A phenylalanine flanked by methionines marked the greasy patch of the target, a sterol-binding domain protein, where a 69-residue, three-helix minibinder was modelled to sit.

Target sequence: MSNNTLEKLKARFNPEAAKGMNEVFQFHFSDAGSYYLNIQDGTLDVQEGEHDDPSVSLSLTTDTLKGIMSGDINGMTAFMTGKLKATGNVMLATKLTSLFPSE

Starting binder: MKSFAREVILAWLAFTYNGNESDEELYDKFISDLEEFFEEYGVSAEEYGFDYEEFEREFFEIMREIRRQ

That phenylalanine, target Phe79, met Phe4, Glu7, Val8 and Ala11 on the binder's first helix. Helix 2 covered target Met76, Thr77, Met80 and Thr81, while helix 3 reached target Met91 and Thr94. Every structure and binding effect here was computed, not measured. Each variant was built on the best design so far, called the template, and compared with it.

## Variant 1: positions 14, 15 and 65

With Ala14→Phe, Phe15→Thr and Glu65→Met, the design was expected to be a weaker binder. On helix 1, Phe14 reached beyond target Ala93 to Leu58, Ile68, Leu84 and Leu96, while Thr15 lost target Leu96 and hydrogen-bonded to the Gly75 backbone. Met65, on helix 3, settled against target Met91. Losing the ring at position 15 may have outweighed these gains.

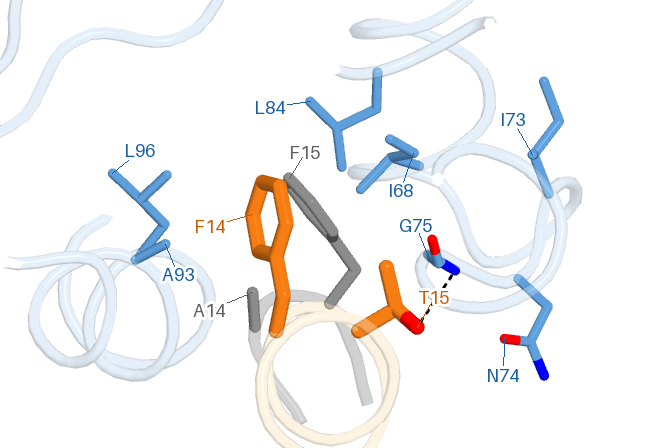
Ala14→Phe and Phe15→Thr, with old side chains gray, new ones orange, and target residues including Ile68, Gly75 and Leu96 blue. Throughout, dashed lines are the polar contacts of just the one model drawn; the description keeps to bonds found in a majority of the models.

## Variant 2: positions 7, 8 and 11

Together, Glu7→Asp, Val8→Phe and Ala11→Met were computed to be strongly unfavorable. The shorter Asp7 only grazed target Phe79, and Phe8 added bulk without finding new partners. Met11 extended to target Leu84, Ala86 and Val90, while binder Phe15 traded target Leu96 for Leu84. Two enlarged side chains may have crowded this face of helix 1.

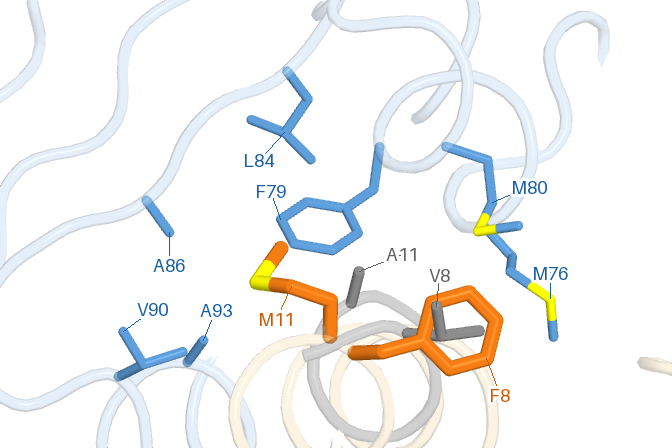
Ala11→Met and Val8→Phe beside target Met76, Phe79 and Leu84.

## Variant 3: positions 12, 37 and 62

Trp12→Leu, Phe37→Asp and Ile62→His, one swap per helix, were expected to give a much weaker binder. The original residues had covered target Met76, Met80 and Met91, respectively. The variant could not be placed reliably, though a charged aspartate would plausibly suit this oily surface poorly.

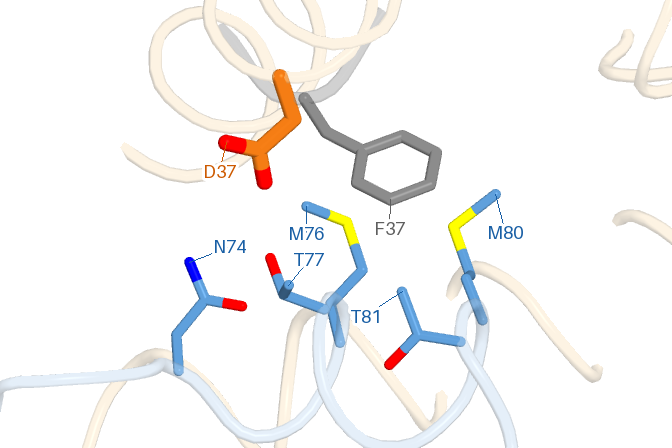
Phe37→Asp, laid onto the template's pose, near target Thr77, Met80 and Thr81.

## Variant 4: positions 4 and 7

The helix 1 pair Phe4→Tyr and Glu7→Leu was computed to be favorable. Tyr4 kept target Phe79 but let go of Met80, while Leu7 bridged target Phe79 and Val90. Binder Phe15 also exchanged target Gly75 for Leu9 and Leu65. Replacing a charge beside nonpolar residues probably helped, although neither swap was tested alone. Both entered the template.

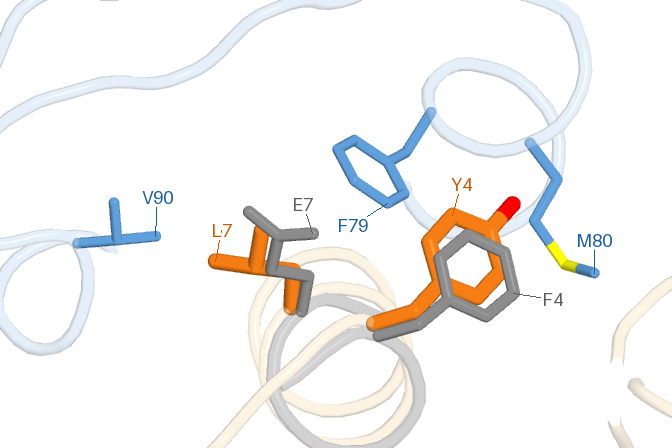
Phe4→Tyr and Glu7→Leu with target Phe79, Met80 and Val90.

## Variant 5: positions 8, 15 and 16

A far weaker binder was expected from Val8→Asn, Phe15→Val and Thr16→Asn. The binder shifted, and Asn8 left target Met76, Phe79 and Met80 to hydrogen-bond with the Val90 backbone. Val15 met target Ala86 instead of the cluster around Ile68 and Leu96, and position 16 lost its backbone hydrogen bond to target Thr97. Helix 1 seemed to have lost its hydrophobic anchors.

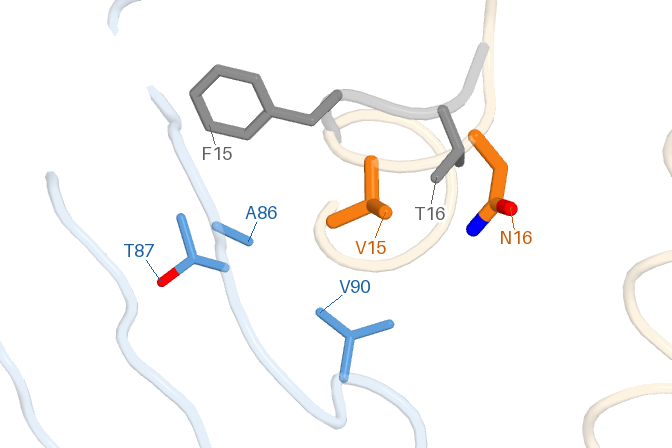
Phe15→Val and Thr16→Asn near target Ala86, Thr87 and Val90, with the old binder laid onto the new pose.

## Variant 6: positions 7, 13 and 34

Combining Leu7→Tyr, Leu13→Met and Leu34→Pro was computed to be highly unfavorable. The leucines had touched target Phe79 and Val90, Thr94, and Met76 and Met80, respectively. No dependable pose emerged to show what replaced those contacts. Proline lacks the backbone hydrogen that helices use for bonding, so it may have disrupted helix 2.

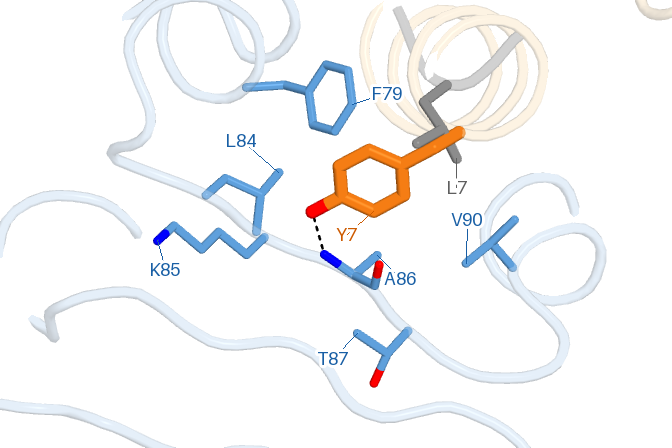
Leu7→Tyr near target Phe79, Ala86 and Val90.

## Variant 7: positions 10, 11 and 51

Carrying Leu10→Ile, Ala11→Leu and Asp51→Ser, this variant was expected to be a stronger binder. Ala11 had touched only target Phe79, whereas leucine also reached Leu84, Ala86 and Val90, apparently filling spare hydrophobic space. Ile10 kept target Val90 and Met91, and loop residue 51 stayed off the interface. Leu11 offered the likeliest explanation, without being isolated, and all three swaps were carried forward.

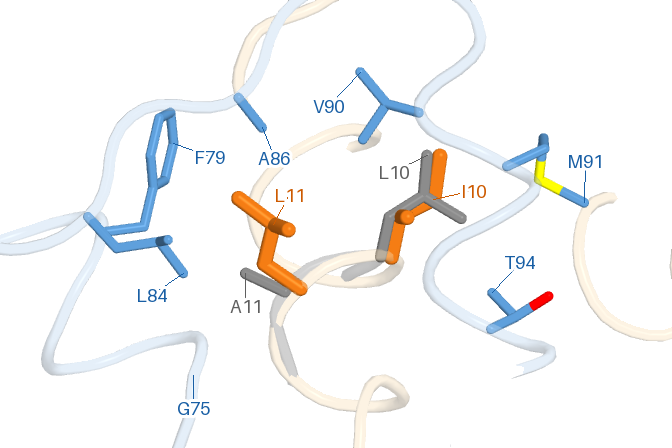
Ala11→Leu and Leu10→Ile among target Phe79, Leu84, Val90 and Met91.

## Variant 8: positions 37 and 52

Phe37→Val with Tyr52→Val was computed to be unfavorable. On helix 2, the ring had spanned target Thr77, Met80 and Thr81, but valine fell short of Thr81. Position 52, on helix 3, had no lasting target contact either way, so any effect there probably came through the binder's fold.

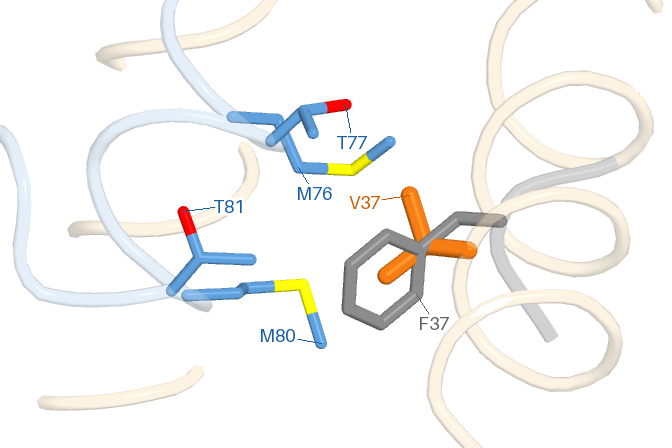
Phe37→Val opposite target Thr77, Met80 and Thr81.

## Variant 9: positions 7, 17 and 62

After Leu7→Tyr, Tyr17→Met and Ile62→Leu, the design was expected to be a much weaker binder. Tyr7 gave up target Phe79 and Val90 for Ala86, hydrogen-bonding to its backbone, and binder Tyr4 and Val8 also lost Phe79. Positions 17 and 62 kept their partners. The new hydrogen bond apparently could not repay the lost packing.

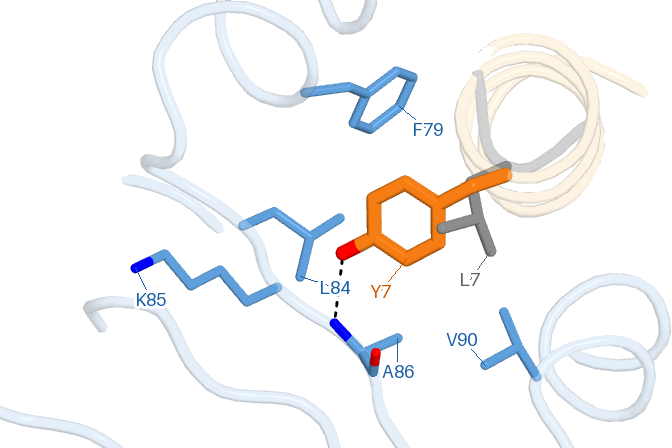
Leu7→Tyr alongside target Phe79, Lys85 and Ala86.

## Variant 10: positions 4, 6 and 10

The helix 1 swaps Tyr4→Gly, Arg6→Ala and Ile10→Thr were computed to be very unfavorable. Glycine removed a ring that by then covered both target Phe79 and Met80, and Ala6 lost a glancing touch on target Met91. Thr10 still met target Val90 and Met91, but with a more polar surface. Glycine may also have loosened the helix.

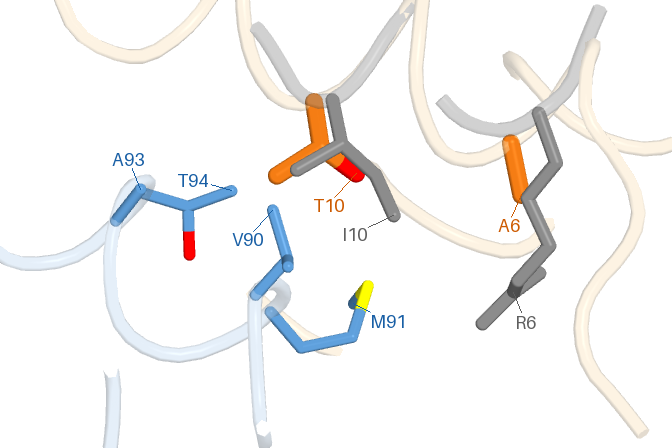
Ile10→Thr and Arg6→Ala by target Val90 and Met91.

## Variant 11: positions 12, 14 and 34

Trp12→Phe, Ala14→His and Leu34→Ile were expected to make a far weaker binder. In the template, Trp12 and Leu34 shared target Met76, while Ala14 sat against target Ala93. The new arrangement was too uncertain for contacts to explain the result.

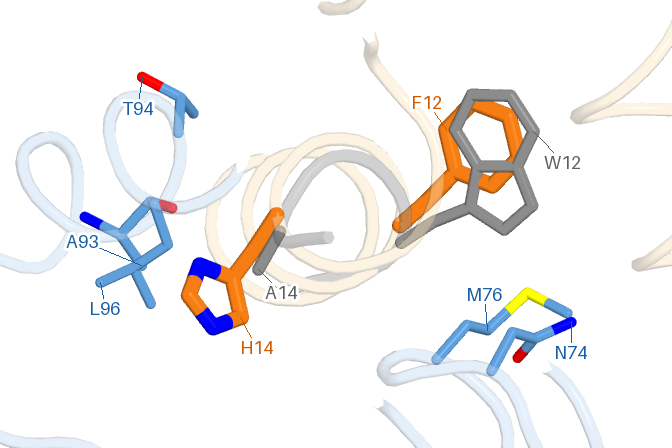
Ala14→His and Trp12→Phe, laid onto the template's pose, near target Met76 and Ala93.

## Variant 12: positions 11 and 18

Leu11→Phe plus Asn18→Met was computed to be roughly neutral. The ring kept leucine's partners and added target Leu58 and Ala93. In the following loop, however, Met18 lost a faint contact with target Thr97, and binder Tyr17 lost its backbone hydrogen bond there. Gains and losses may have cancelled, and the template stayed unchanged.

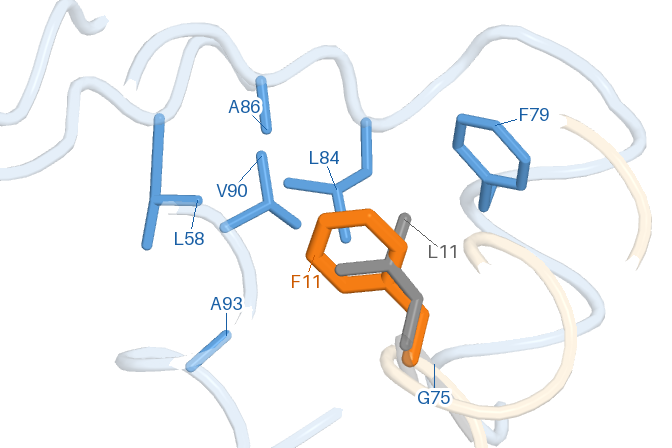
Leu11→Phe amid target Leu58, Phe79, Leu84 and Ala93.

## Variant 13: positions 33, 37 and 65

The set Asp33→Leu, Phe37→Ser and Glu65→Pro was computed to be strongly unfavorable. Asp33 and Glu65 had only brushed the target, whereas Phe37 had lain across its Thr77, Met80 and Thr81. Without a trustworthy pose, the missing ring and a proline in helix 3 remained only plausible causes.

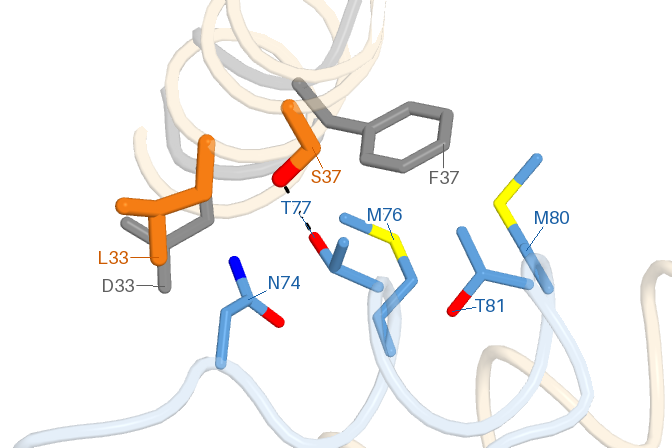
Phe37→Ser and Asp33→Leu near target Asn74, Met76 and Met80.

## Variant 14: positions 21 and 37

Pairing Glu21→Leu with Phe37→Val was expected to yield a much weaker binder. Val37 again missed target Thr81, while binder Tyr4 and Leu13 lost target Met80 and Thr94, respectively. Loop residue 21 had no steady partner on the target before or after, so the contacts only partly explained the size of the drop.

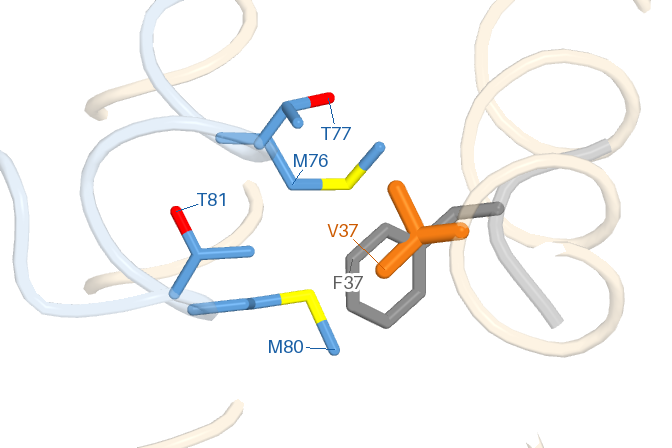
Phe37→Val facing target Met76, Thr77, Met80 and Thr81.

## Variant 15: positions 12 and 37

Trp12→Leu and Phe37→Met were together computed to be highly unfavorable. Trp12 had covered target Asn74 and Met76, and Phe37 the adjoining surface around target Met80. No reliable placement was found. Both replacements were hydrophobic, suggesting that ring size or shape mattered at one or both positions.

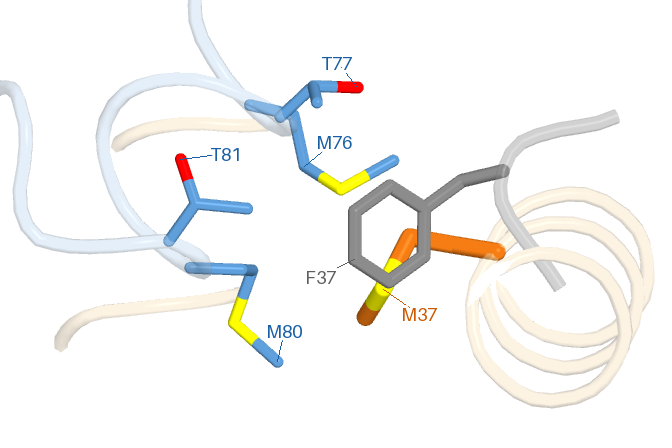
Phe37→Met beside target Thr77, Met80 and Thr81.

## Variant 16: positions 2, 47 and 50

With the loop swaps Lys2→Leu, Glu47→Asp and Phe50→Met, the design was expected to be a stronger binder. None of the old residues had steadily touched the target. Leu2 now grazed target Val90 and Met50 grazed target Met80, while Asp47 stayed clear. Such light contacts did little to explain the gain, but all three swaps joined the template.

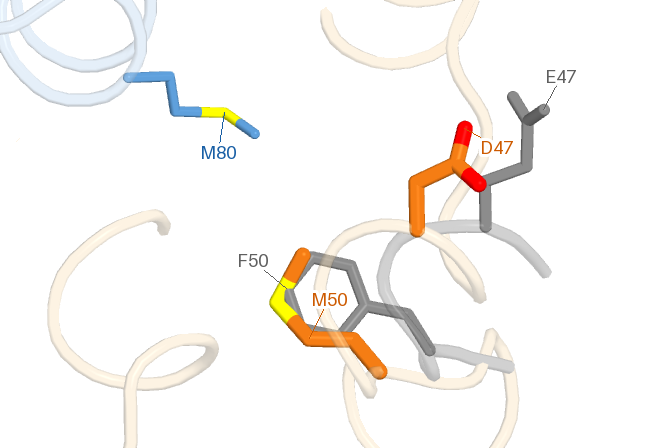
Phe50→Met and Glu47→Asp with target Met80.

## Variant 17: positions 31, 37 and 62

Ile31→Leu, Phe37→Val and Ile62→Val were computed to be unfavorable. Position 31 remained off the interface, and Val62 kept target Met91. The visible losses, and perhaps the cause, were target Thr81 at position 37 and target Met80 at binder Tyr4.

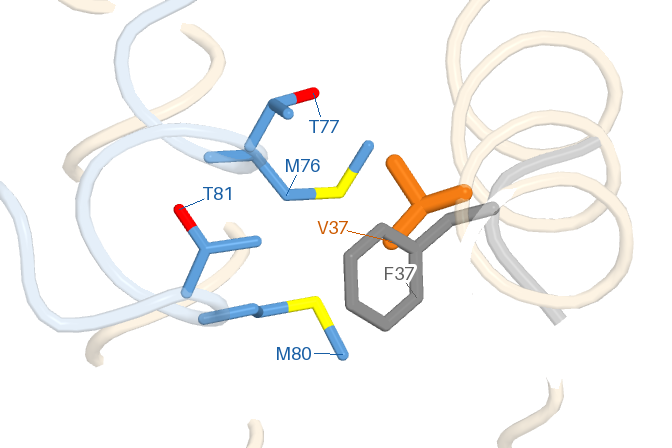
Phe37→Val next to target Thr77, Met80 and Thr81.

## Variant 18: positions 31, 37 and 38

On helix 2, Ile31→Leu, Phe37→Val and Phe38→Leu were expected to produce a far weaker binder. Val37 lost target Thr81, while position 38 still skimmed target Met80. A new backbone hydrogen bond between binder Leu11 and target Met76 did not compensate. Removing neighboring rings may have disturbed the binder's own packing.

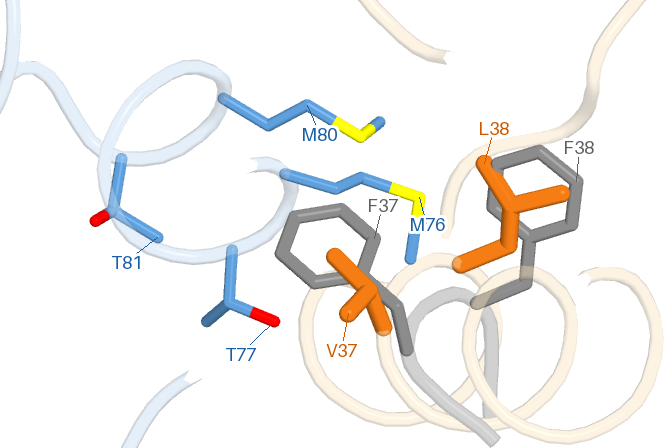
Phe37→Val and Phe38→Leu near target Met76, Met80 and Thr81.

## Variant 19: positions 9, 37 and 66

Shortening side chains through Ile9→Ala, Phe37→Val and Ile66→Val was computed to be very unfavorable. Val66 kept target Thr94, but binder Leu13 lost it, and Val37 missed target Thr81. Binder Asp33 gained a hydrogen bond to target Asn74. Ile9 had made no steady target contact and may instead have supported the fold.

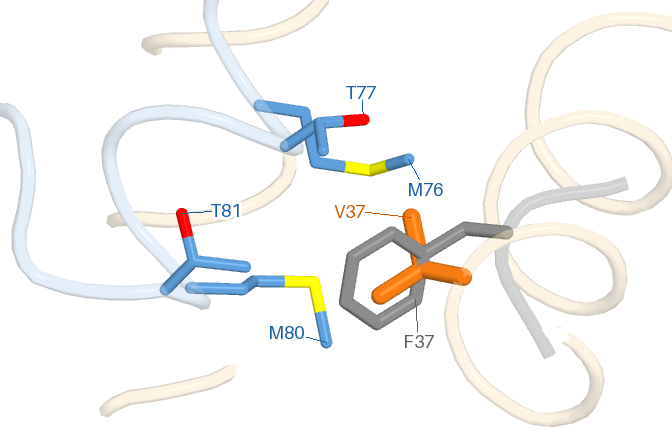
Phe37→Val across from target Thr77, Met80 and Thr81.

## What the predictions favored

The best design was variant 16, expected to be a far stronger binder than the start. It carried Lys2→Leu, Phe4→Tyr, Glu7→Leu, Leu10→Ile, Ala11→Leu, Glu47→Asp, Phe50→Met and Asp51→Ser.

Final binder: MLSYARLVIILWLAFTYNGNESDEELYDKFISDLEEFFEEYGVSAEDYGMSYEEFEREFFEIMREIRRQ

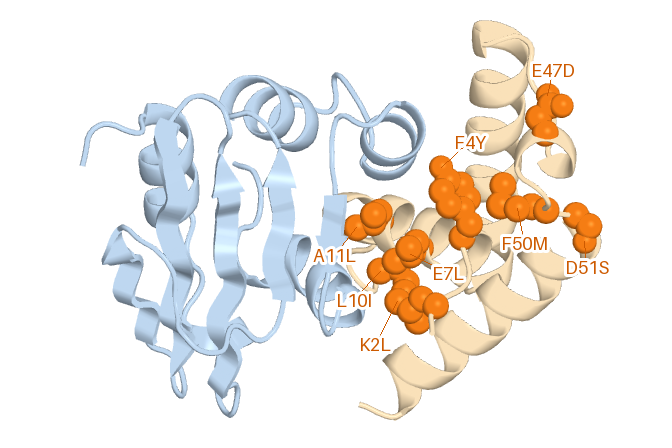
The final complex, with the target pale blue, the binder pale orange, and side chains that differ from the start as orange spheres.

The predictions favored a continuous hydrophobic face around target Phe79, with an aromatic ring at binder position 4, leucine at 7, compact valine at 8, and leucine or phenylalanine at 11. In the confidently modelled final interface, Trp12 covered target Met76, Phe15 met target Ile68 and Leu96, and Phe37 spanned target Thr77, Met80 and Thr81. Aliphatic side chains at binder positions 10, 13, 62 and 66 covered target Val90, Met91 and Thr94.

Because swaps came in groups, these preferences remained inferences. The predictions argued against removing the rings at 12, 15 or 37, placing tyrosine at 7, making the contact face more polar, or putting proline or glycine into helices. New hydrogen bonds did not make up for lost hydrophobic packing.